Supplementary Note: Sequential residue swaps in an 84-residue minibinder against KaiB

The target was the bacterial circadian clock protein KaiB; the sequence used may be one domain of it.

Target sequence (KaiB): MASDFSKDPSPRLDPSPPIHHKQNEFYVLYLYVAGSNSHSRWAINELESICSEYLPGRHEIRIIDIYEHPDLAESERIVATPTLIKKLPPPLRKFIGDLSDRESILIGLDIW

Starting binder sequence: MKYKFKAKGLNIDGIPEEEIKKLSDKEKKILLEAIIKALKKIYPDSEYYAVYKSKDSPLPFKLLMDEETRKKFIKYLEEELKKQ

Here is the predicted structure of the unmutated complex.
């Protein structure tokens, strides 16, 4: 687990703007889908809509097609699609289904 | 009704849409909950959430499992469905 004290803002060779933002509110979300079809597109659109509405400016979404990246699906123990994984903030949570139950997603993501 | 989708009759990679259309909203929820419970028996360290609003969409659920895991999943799924 990384520590914040290692980010001492010593002078840099190339001046950079602010160092780190408070990222315990920043969401990293991986969505695993199976192929390019209407069910996959629906899940993608729903995730994007949720993030746009409830996490503006503080989310990262990555869409992973298990047919193109079976190694990632195996390492993450993806056994069903669609599966949404909240990688950050902790704890890691997996959401299985077509993402049509927005209220359950919001509760599981701990967002307003 | 809960065994209409027996393991042999289920397309584990996906439930045929016409079979999903025959399920009531309650039956779809029961099926998804049983799937989640079966997965927890295989991977007890994972926190799984069911996110499905049965009224608006089919249950587009595809499974990607090697054969050994699929056999365990089918066994556990059938056990969970019997508890109805």
């Amino acid at each position: 687990m990384a520590s914040d004290f290692s980010k001492d803002p010593s002078p840099r060779l190339d001046p950079s703007p602010p160092i780190h933002h408070k990222q315990n509110e920043f969401y990293v979300l991986y969505l695993y889908v199976a192929g390019s079809n209407s069910h996959s597109r629906w899940a993608i659109n729903e995730l994007e809509s949720i993030c746009s509405e409830y996490l503006p400016g503080r989310h990262e979404i990555r869409i992973i097609d298990i047919y193109e990246h079976p190694d990632l699906a195996e390492s993450e123990r993806i056994v069903a699609t669609p599966t949404l994984i909240k990688k950050l903030p902790p704890p890691l949570r997996k959401f299985i289904g077509d993402l049509s139950d927005r209220e359950s997603i919001l509760i599981g993501l701990d967002i307003w | 009704m809960k065994y209409k989708f027996k393991a042999k009759g289920l397309n584990i990679d996906g439930i045929p849409e016409e079979e999903i259309k025959k399920l009531s909203d309650k039956e779809k929820k029961i099926l998804l909950e049983a799937i989640i419970k079966a997965l927890k028996k295989i991977y007890p360290d994972s926190e799984y959430y069911a996110v499905y609003k049965s009224k608006d969409s089919p249950l587009p659920f595809k499974l990607l499992m090697d054969e050994e895991t699929r056999k365990k999943f089918i066994k556990y799924l059938e056990e969970e469905l019997k508890k109805q």

No binding was measured for this note: every structure, contact and outcome described here was computed.

The modelled site on KaiB centred on the strand from Arg93 to Gly97, the loop that follows it (Asp98 to Asp101), and nearby Ser104 and Ile105. A second surface ran through the loop from Arg77 to Thr81, with Ile66 and His39 close by. It therefore combined positive charge at Arg93, Lys94 and Arg77, nonpolar patches at Phe95, Ile96 and Val79, and exposed backbone along the strand edge.

The starting binder met this site with three segments. Its second helix placed Ile36 and Leu39 against KaiB Ile96 and Val79. Its first strand, Glu47 to Val51, paired with the KaiB strand through backbone hydrogen bonds, and Glu47 formed a salt bridge with KaiB Arg93. Its long loop, from Lys53 to Met65, covered the Ser100 and Val79 regions. Each design below was built on the reference, meaning the best design up to that point, and was compared with it.

Design 1. The swap F61A, in the binder's long loop, ranked worse than the reference, which was kept. Phe61 had rested against KaiB Ala80. With alanine, the model gave no interface that could be read with confidence, so the new contacts are unknown. The smaller side chain probably left part of the nonpolar surface around Ala80 uncovered.

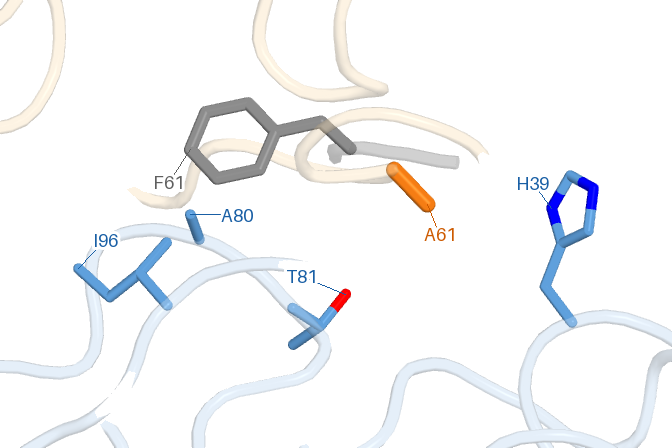
F61A, with the old side chain in gray, the new one in orange and KaiB residues His39, Ala80, Thr81 and Ile96 in blue. These views use one predicted model apiece and draw its polar contacts as dashes; some don't hold up in repeat predictions, and the text doesn't count them.

Design 2. V51K, at the end of the binder's first strand, was combined with Y52V in the adjoining loop. The pair was predicted to be damaging, and the reference stayed in place. Val51 had been buried among KaiB Phe95, Ile96, Gly97, Leu99, Ser104 and Ile105, with backbone hydrogen bonds to Ile96, Asp98 and Leu99; Tyr52 had made only marginal contact. No reliable complex was modelled for the variant. A long, charged lysine was probably a poor fit in Val51's crowded, largely nonpolar setting, but the two swaps were not separated.

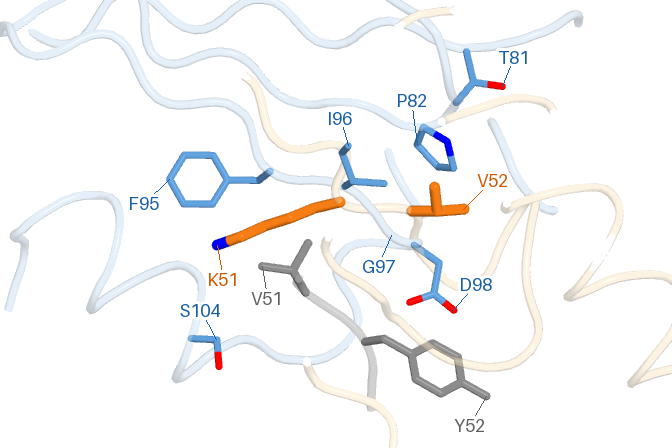
V51K and Y52V laid onto the earlier design's pose, near KaiB Thr81, Pro82, Phe95, Ile96, Gly97, Asp98 and Ser104.

Design 3. V51H, tested alone, scored below the reference and was not carried forward. It replaced the same buried valine, and again the predicted complex was too uncertain for new contacts to be described. Histidine is bulkier than valine and has a polar ring, so size and polarity together may have made it unsuitable here.

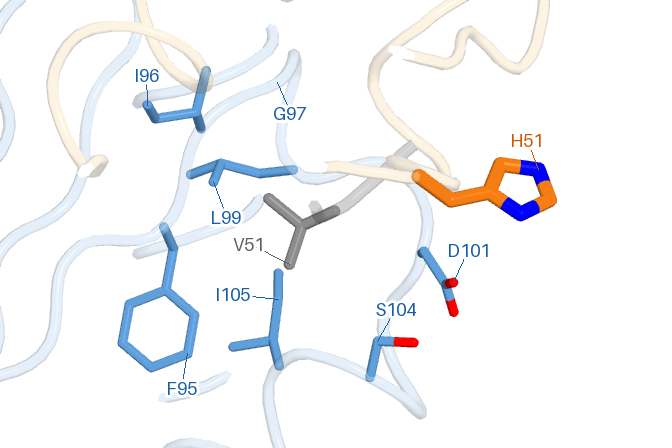
V51H laid onto the earlier design's pose, with KaiB Phe95, Ile96, Gly97, Leu99, Asp101, Ser104 and Ile105.

Design 4. V51N was paired with P60I, a swap in the long loop. This design ranked better and became the new reference, carrying both changes. Asn51 kept backbone hydrogen bonds with KaiB Ile96 and Asp98, and its side chain added hydrogen bonds to the backbone of Leu99, Ser100 and Asp101. Pro60 had only grazed KaiB, whereas Ile60 lay against Ala34 and formed a backbone hydrogen bond with Thr81. The whole pose also shifted, and binder Ile36 and Met65 lost their earlier contacts. Asparagine's small size and its capacity for hydrogen bonding may have suited the loop, but the gain could not be assigned to either swap.

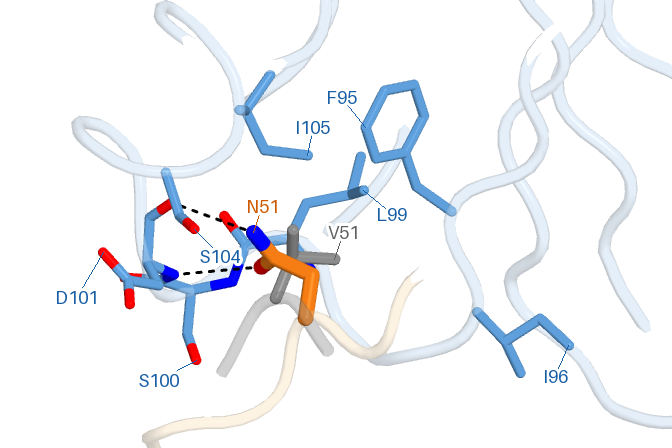
V51N, shown with KaiB Phe95, Ile96, Leu99, Ser100, Asp101, Ser104 and Ile105.

Design 5. K26E, on the binder's second helix, was predicted to be tolerated: it ranked about level with the reference, which did not change. Neither the lysine nor the glutamate had a steady contact with KaiB. Reversing the charge so far from the interface probably had little to act on.

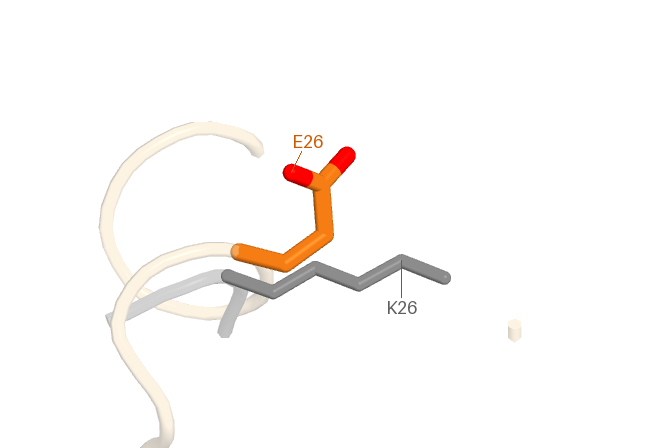
K26E, with no KaiB residue close enough to be drawn.

Design 6. Y43R, in the loop after the second helix, was predicted to be strongly damaging, and the reference was retained. Tyr43 had been packed against KaiB Arg77. The arginine variant yielded no dependable pose. Placing a second positive charge beside Arg77 would be expected to cause repulsion, which is a plausible reason for the large drop.

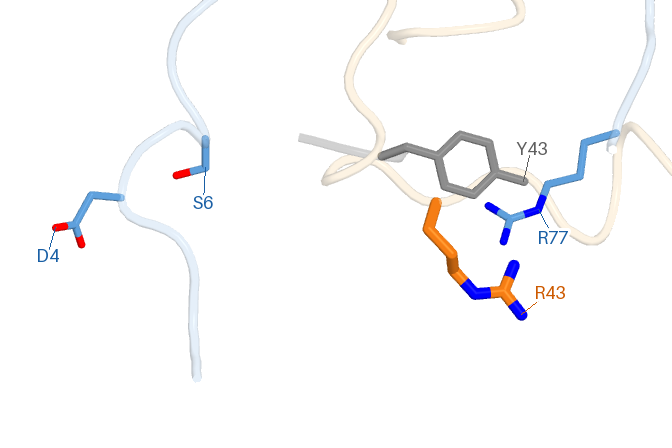
Y43R, shown with KaiB Asp4, Ser6 and Arg77.

Design 7. D45S and L59I, in two separate binder loops, together left the ranking about where it was, and neither was adopted. Residue 45 had no steady contact with KaiB before or after the change. Residue 59 touched Ala80, Thr81 and Gly97 only lightly in both forms. Leucine and isoleucine are similar in size and both nonpolar, which fits the flat result.

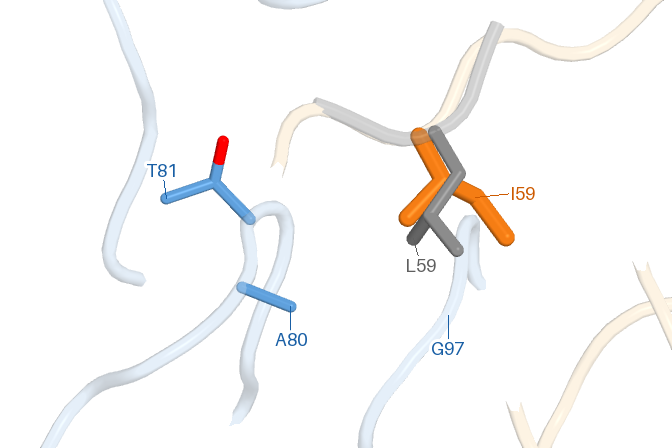
L59I, shown with KaiB Ala80, Thr81 and Gly97.

Design 8. S46R, just before the binder's first strand, was joined with K53V, just after it. The modelled interaction became much weaker, and the reference was unchanged. Ser46 had brushed KaiB Arg77, while Lys53 had lain against Ser100 and Asp101 and made a hydrogen bond to Ser100 through its own backbone. No trustworthy pose was available for the pair. Both changes were unfavorable in charge, since arginine was added near Arg77 and a positive lysine was removed near Asp101. Their shares of the loss are unknown.

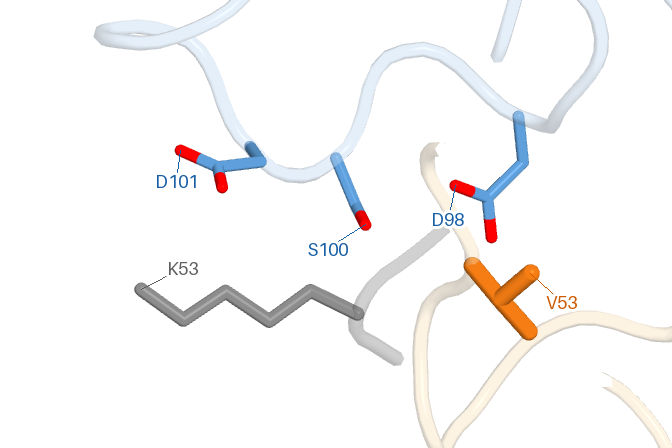
K53V, shown with KaiB Asp98, Ser100 and Asp101.

Design 9. S46E scored above the reference and replaced it, so Glu46 was carried forward. The serine had made little contact with KaiB Arg77; the glutamate formed salt bridges with both Arg77 and Lys94. Elsewhere, binder Glu47 gained a contact with Pro91, and binder Tyr49 regained a hydrogen bond to Arg93. As the only swap made, S46E accounted for the improvement, most simply through opposite charges meeting.

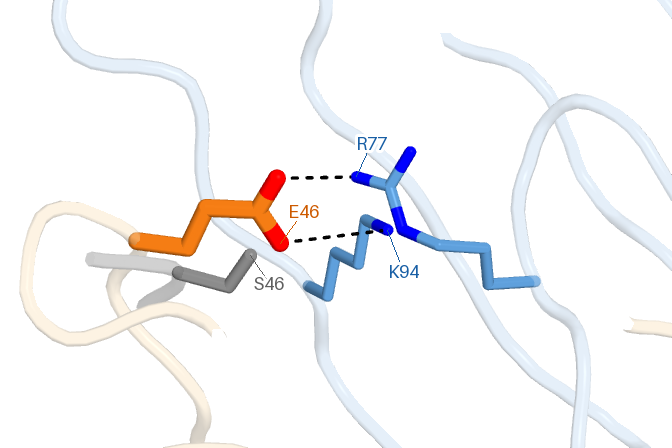
S46E, shown with KaiB Arg77 and Lys94.

Design 10. L63Y and L64D, neighbors in the long loop, ranked worse as a pair, and the reference stood. Tyr63 still covered KaiB Val79, as Leu63 had. Asp64 kept its contacts with Ala73 and Glu74 and gained a backbone hydrogen bond with Ile78, but it lost the contact with Ile66. The hydrogen bond from binder Tyr49 to Arg93 also disappeared. An aspartate beside Glu74 brings like charges together, which may have contributed, although L63Y cannot be excluded.

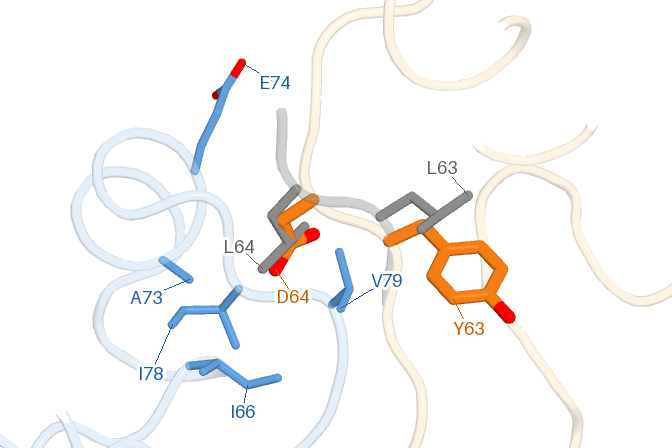
L63Y and L64D, shown with KaiB Ile66, Ala73, Glu74, Ile78 and Val79.

Design 11. I36A, on the second helix, was combined with Y49F, on the first strand. The pair was predicted to be advantageous, and both changes entered the reference. Residue 36 made only slight contact with KaiB Ile96 in either form. Phe49 lost the tyrosine's hydrogen bond to Arg93 but kept its packing on Arg93 and Phe95 and its backbone hydrogen bonds with Lys94 and Ile96. The aromatic ring evidently sufficed to maintain that packing, but the contacts do not show why the design improved, or which swap was responsible.

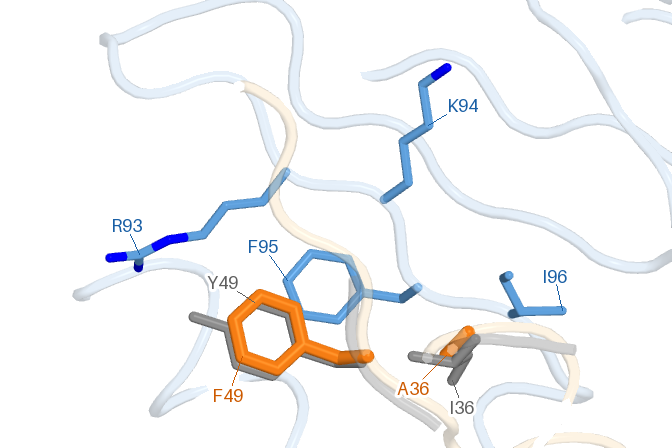
I36A and Y49F, shown with KaiB Arg93, Lys94, Phe95 and Ile96.

Design 12. A36K, at the same helix position, was predicted to bind worse than the reference, which was kept. Ala36 had just reached KaiB Ile96, and Lys36 made no steady contact at all. Two contacts in the long loop were lost as well: binder Ile60 with Ala34 and binder Leu63 with Val79. A charged side chain probably gained nothing from a nonpolar neighbor such as Ile96.

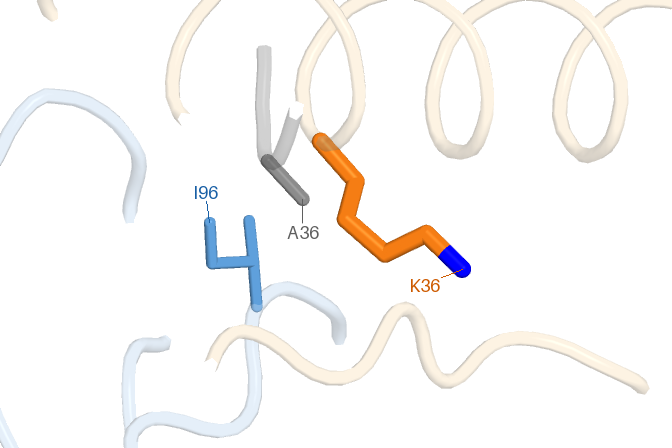
A36K, shown with KaiB Ile96.

Design 13. Y43L fell far below the reference and was not adopted. Tyr43 had both packed against KaiB Arg77 and hydrogen-bonded to it; Leu43 kept the packing but, being nonpolar, could not keep the hydrogen bond. Binder Phe61 also lost its contact with Val79. These losses point in the right direction, but they seem too small to explain so large a drop.

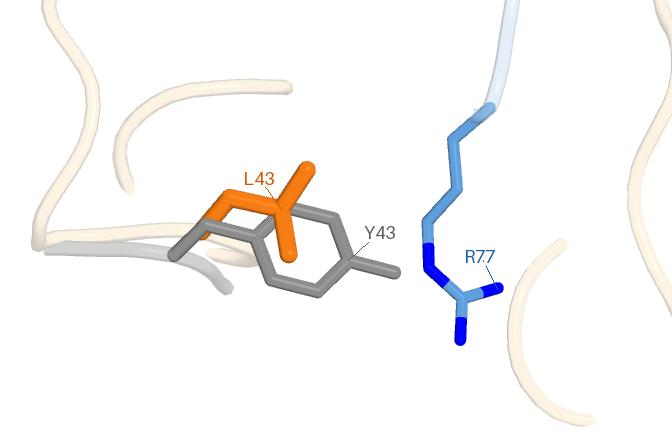
Y43L, shown with KaiB Arg77.

Design 14. A34K, on the binder's second helix, was tested with L64N in the long loop. The combination scored below the reference, which remained in use. Binder residue 34 had no steady contact with KaiB in either form. Leu64 had lightly touched Ala73, Glu74 and Ile78, and the side chain of Asn64 formed a hydrogen bond to the backbone of Ile78. An added hydrogen bond alongside a worse ranking is not explained by the contacts.

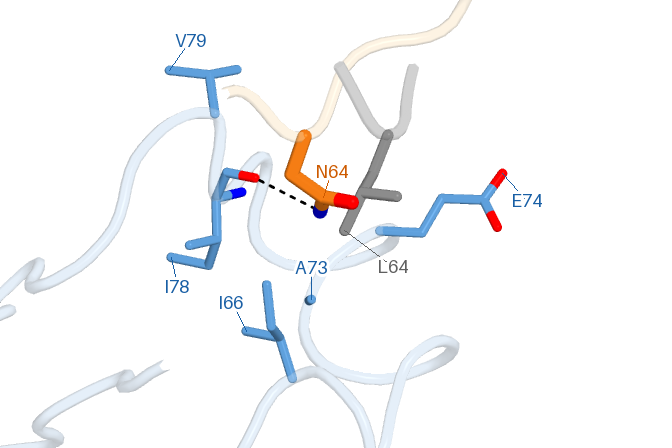
L64N, shown with KaiB Ile66, Ala73, Glu74, Ile78 and Val79.

Design 15. S54G, in the loop after the first strand, ranked better and became the reference, with Gly54 retained. Ser54 had made only faint contact with KaiB Ser100, whereas Gly54 formed a hydrogen bond to Ser100 through its backbone. Binder Phe61 lost its contact with Val79, evidently at no net cost. With no side chain, glycine is small and flexible, which may have let the loop approach Ser100 more closely.

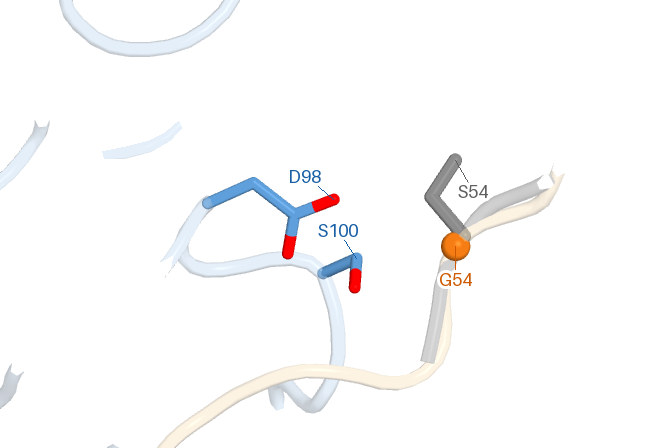
S54G, shown with KaiB Asp98 and Ser100.

Design 16. Y43A and L59I, from two binder loops, were jointly predicted to be tolerated; the ranking hardly moved and the reference was not replaced. Ala43 only skimmed KaiB Arg77, where Tyr43 had packed. Ile59 gave up Leu59's packing on Gly97 for light contacts with Ala80, Thr81 and Asp98, and binder Phe73 gained a contact with Val79. The near-neutral result suggests that losing the tyrosine's contacts was not in itself enough to explain the steep drop seen with Y43L.

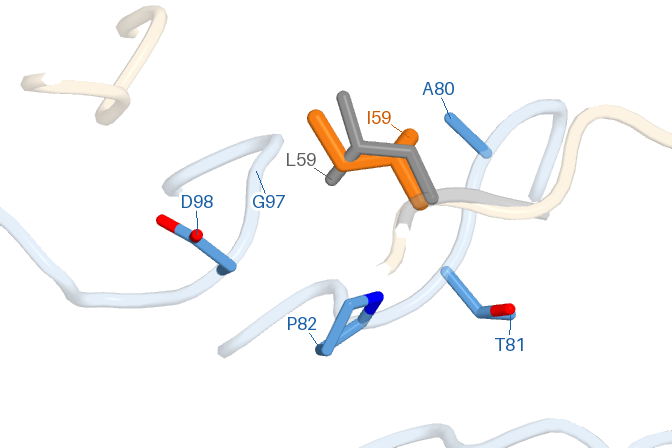
L59I, shown with KaiB Ala80, Thr81, Pro82, Gly97 and Asp98.

Design 17. K53H and L64I, at two positions in the long loop, ranked far worse together, and the reference held. His53 kept the backbone hydrogen bond to KaiB Ser100 but lost contact with Asp101. Ile64 settled against Glu74 in place of Leu64's looser contacts. Histidine carries less positive charge than lysine at neutral pH, so a weaker attraction to Asp101 is one possible cause, though the swaps were not tested apart.

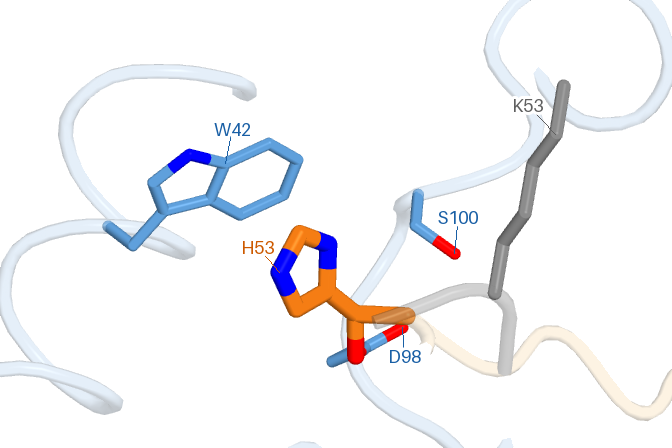
K53H, with the old binder laid onto the new pose, near KaiB Trp42, Asp98 and Ser100.

Design 18. L32F, on the second helix, was combined with E46Y, before the first strand. The modelled interaction grew weaker, and neither swap was kept. Phe32 covered KaiB Ile96 and Gly97 just as Leu32 had. Tyr46 packed against Leu92 and Lys94, but the salt bridges from Glu46 to Arg77 and Lys94 were gone. Some contacts were gained and others lost elsewhere. Removing the negative charge offers the simplest explanation, with a contribution from L32F still possible.

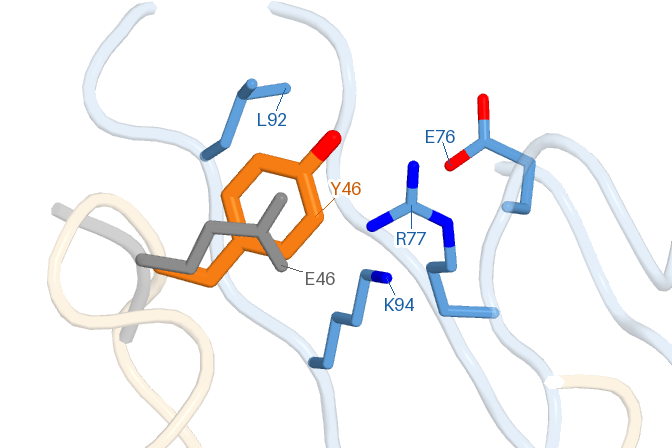
E46Y, shown with KaiB Glu76, Arg77, Leu92 and Lys94.

Design 19. I60P, which restored the starting residue in the long loop, scored below the reference and was rejected. Ile60 had packed against KaiB Ala34 and shared a backbone hydrogen bond with Thr81. Pro60 rested on His39 instead, without that hydrogen bond, and binder Ser57 lost its contact with Asp98. Proline's backbone has no N–H group, which probably limited its ability to replace the lost interaction.

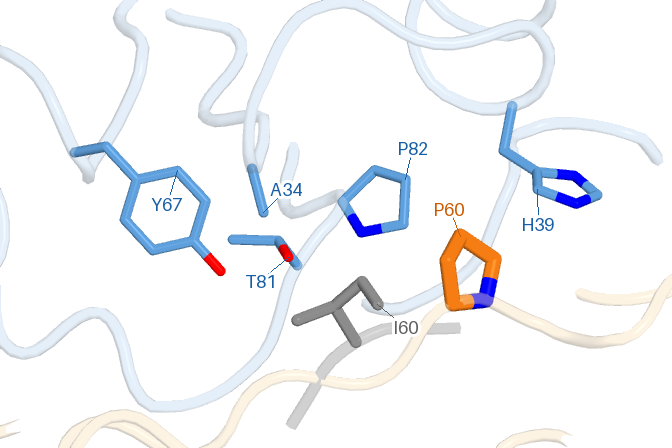
I60P, shown with KaiB Ala34, His39, Tyr67, Thr81 and Pro82.

The best design overall was Design 15. It differed from the starting binder by I36A, S46E, Y49F, V51N, S54G and P60I, and it ranked far better than the start.

Final binder sequence: MKYKFKAKGLNIDGIPEEEIKKLSDKEKKILLEAIAKALKKIYPDEEYFANYKGKDSPLIFKLLMDEETRKKFIKYLEEELKKQ

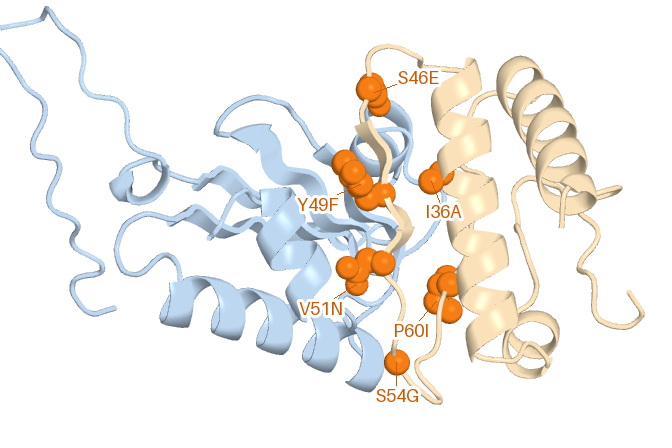
The whole final complex, with KaiB in pale blue, the binder in pale orange and the side chains that differ from the start as orange spheres.

Taken together, the predictions favored a binder that paired its first strand with the KaiB strand from Arg93 to Gly97 and matched the charges around it. At position 46, glutamate was favored facing Arg77 and Lys94; arginine and tyrosine appeared only in weaker pairs. Glu47, never varied, made a similar salt bridge with Arg93. At 49, an aromatic ring appeared sufficient, with phenylalanine accepted alongside I36A. At 51, the small, hydrogen-bonding asparagine was the favored choice, although it arrived with P60I; lysine and histidine fared worse.

In the loops, the predictions favored glycine at 54 beside Ser100, isoleucine over proline at 60, and phenylalanine over alanine at 61. Lysine at 53, near Asp101, was best left alone, since both replacements accompanied large losses, each in a pair. Leucine at 64 also outlasted aspartate, asparagine and isoleucine, again only in pairs. Position 43 remained unsettled: arginine and leucine were strongly disfavored, yet alanine was tolerated together with L59I. On the helix, a small residue at 36 was preferred to lysine. Above all, the predictions advised against adding positive charge near Arg77 and against giving up the backbone pairing along the strand.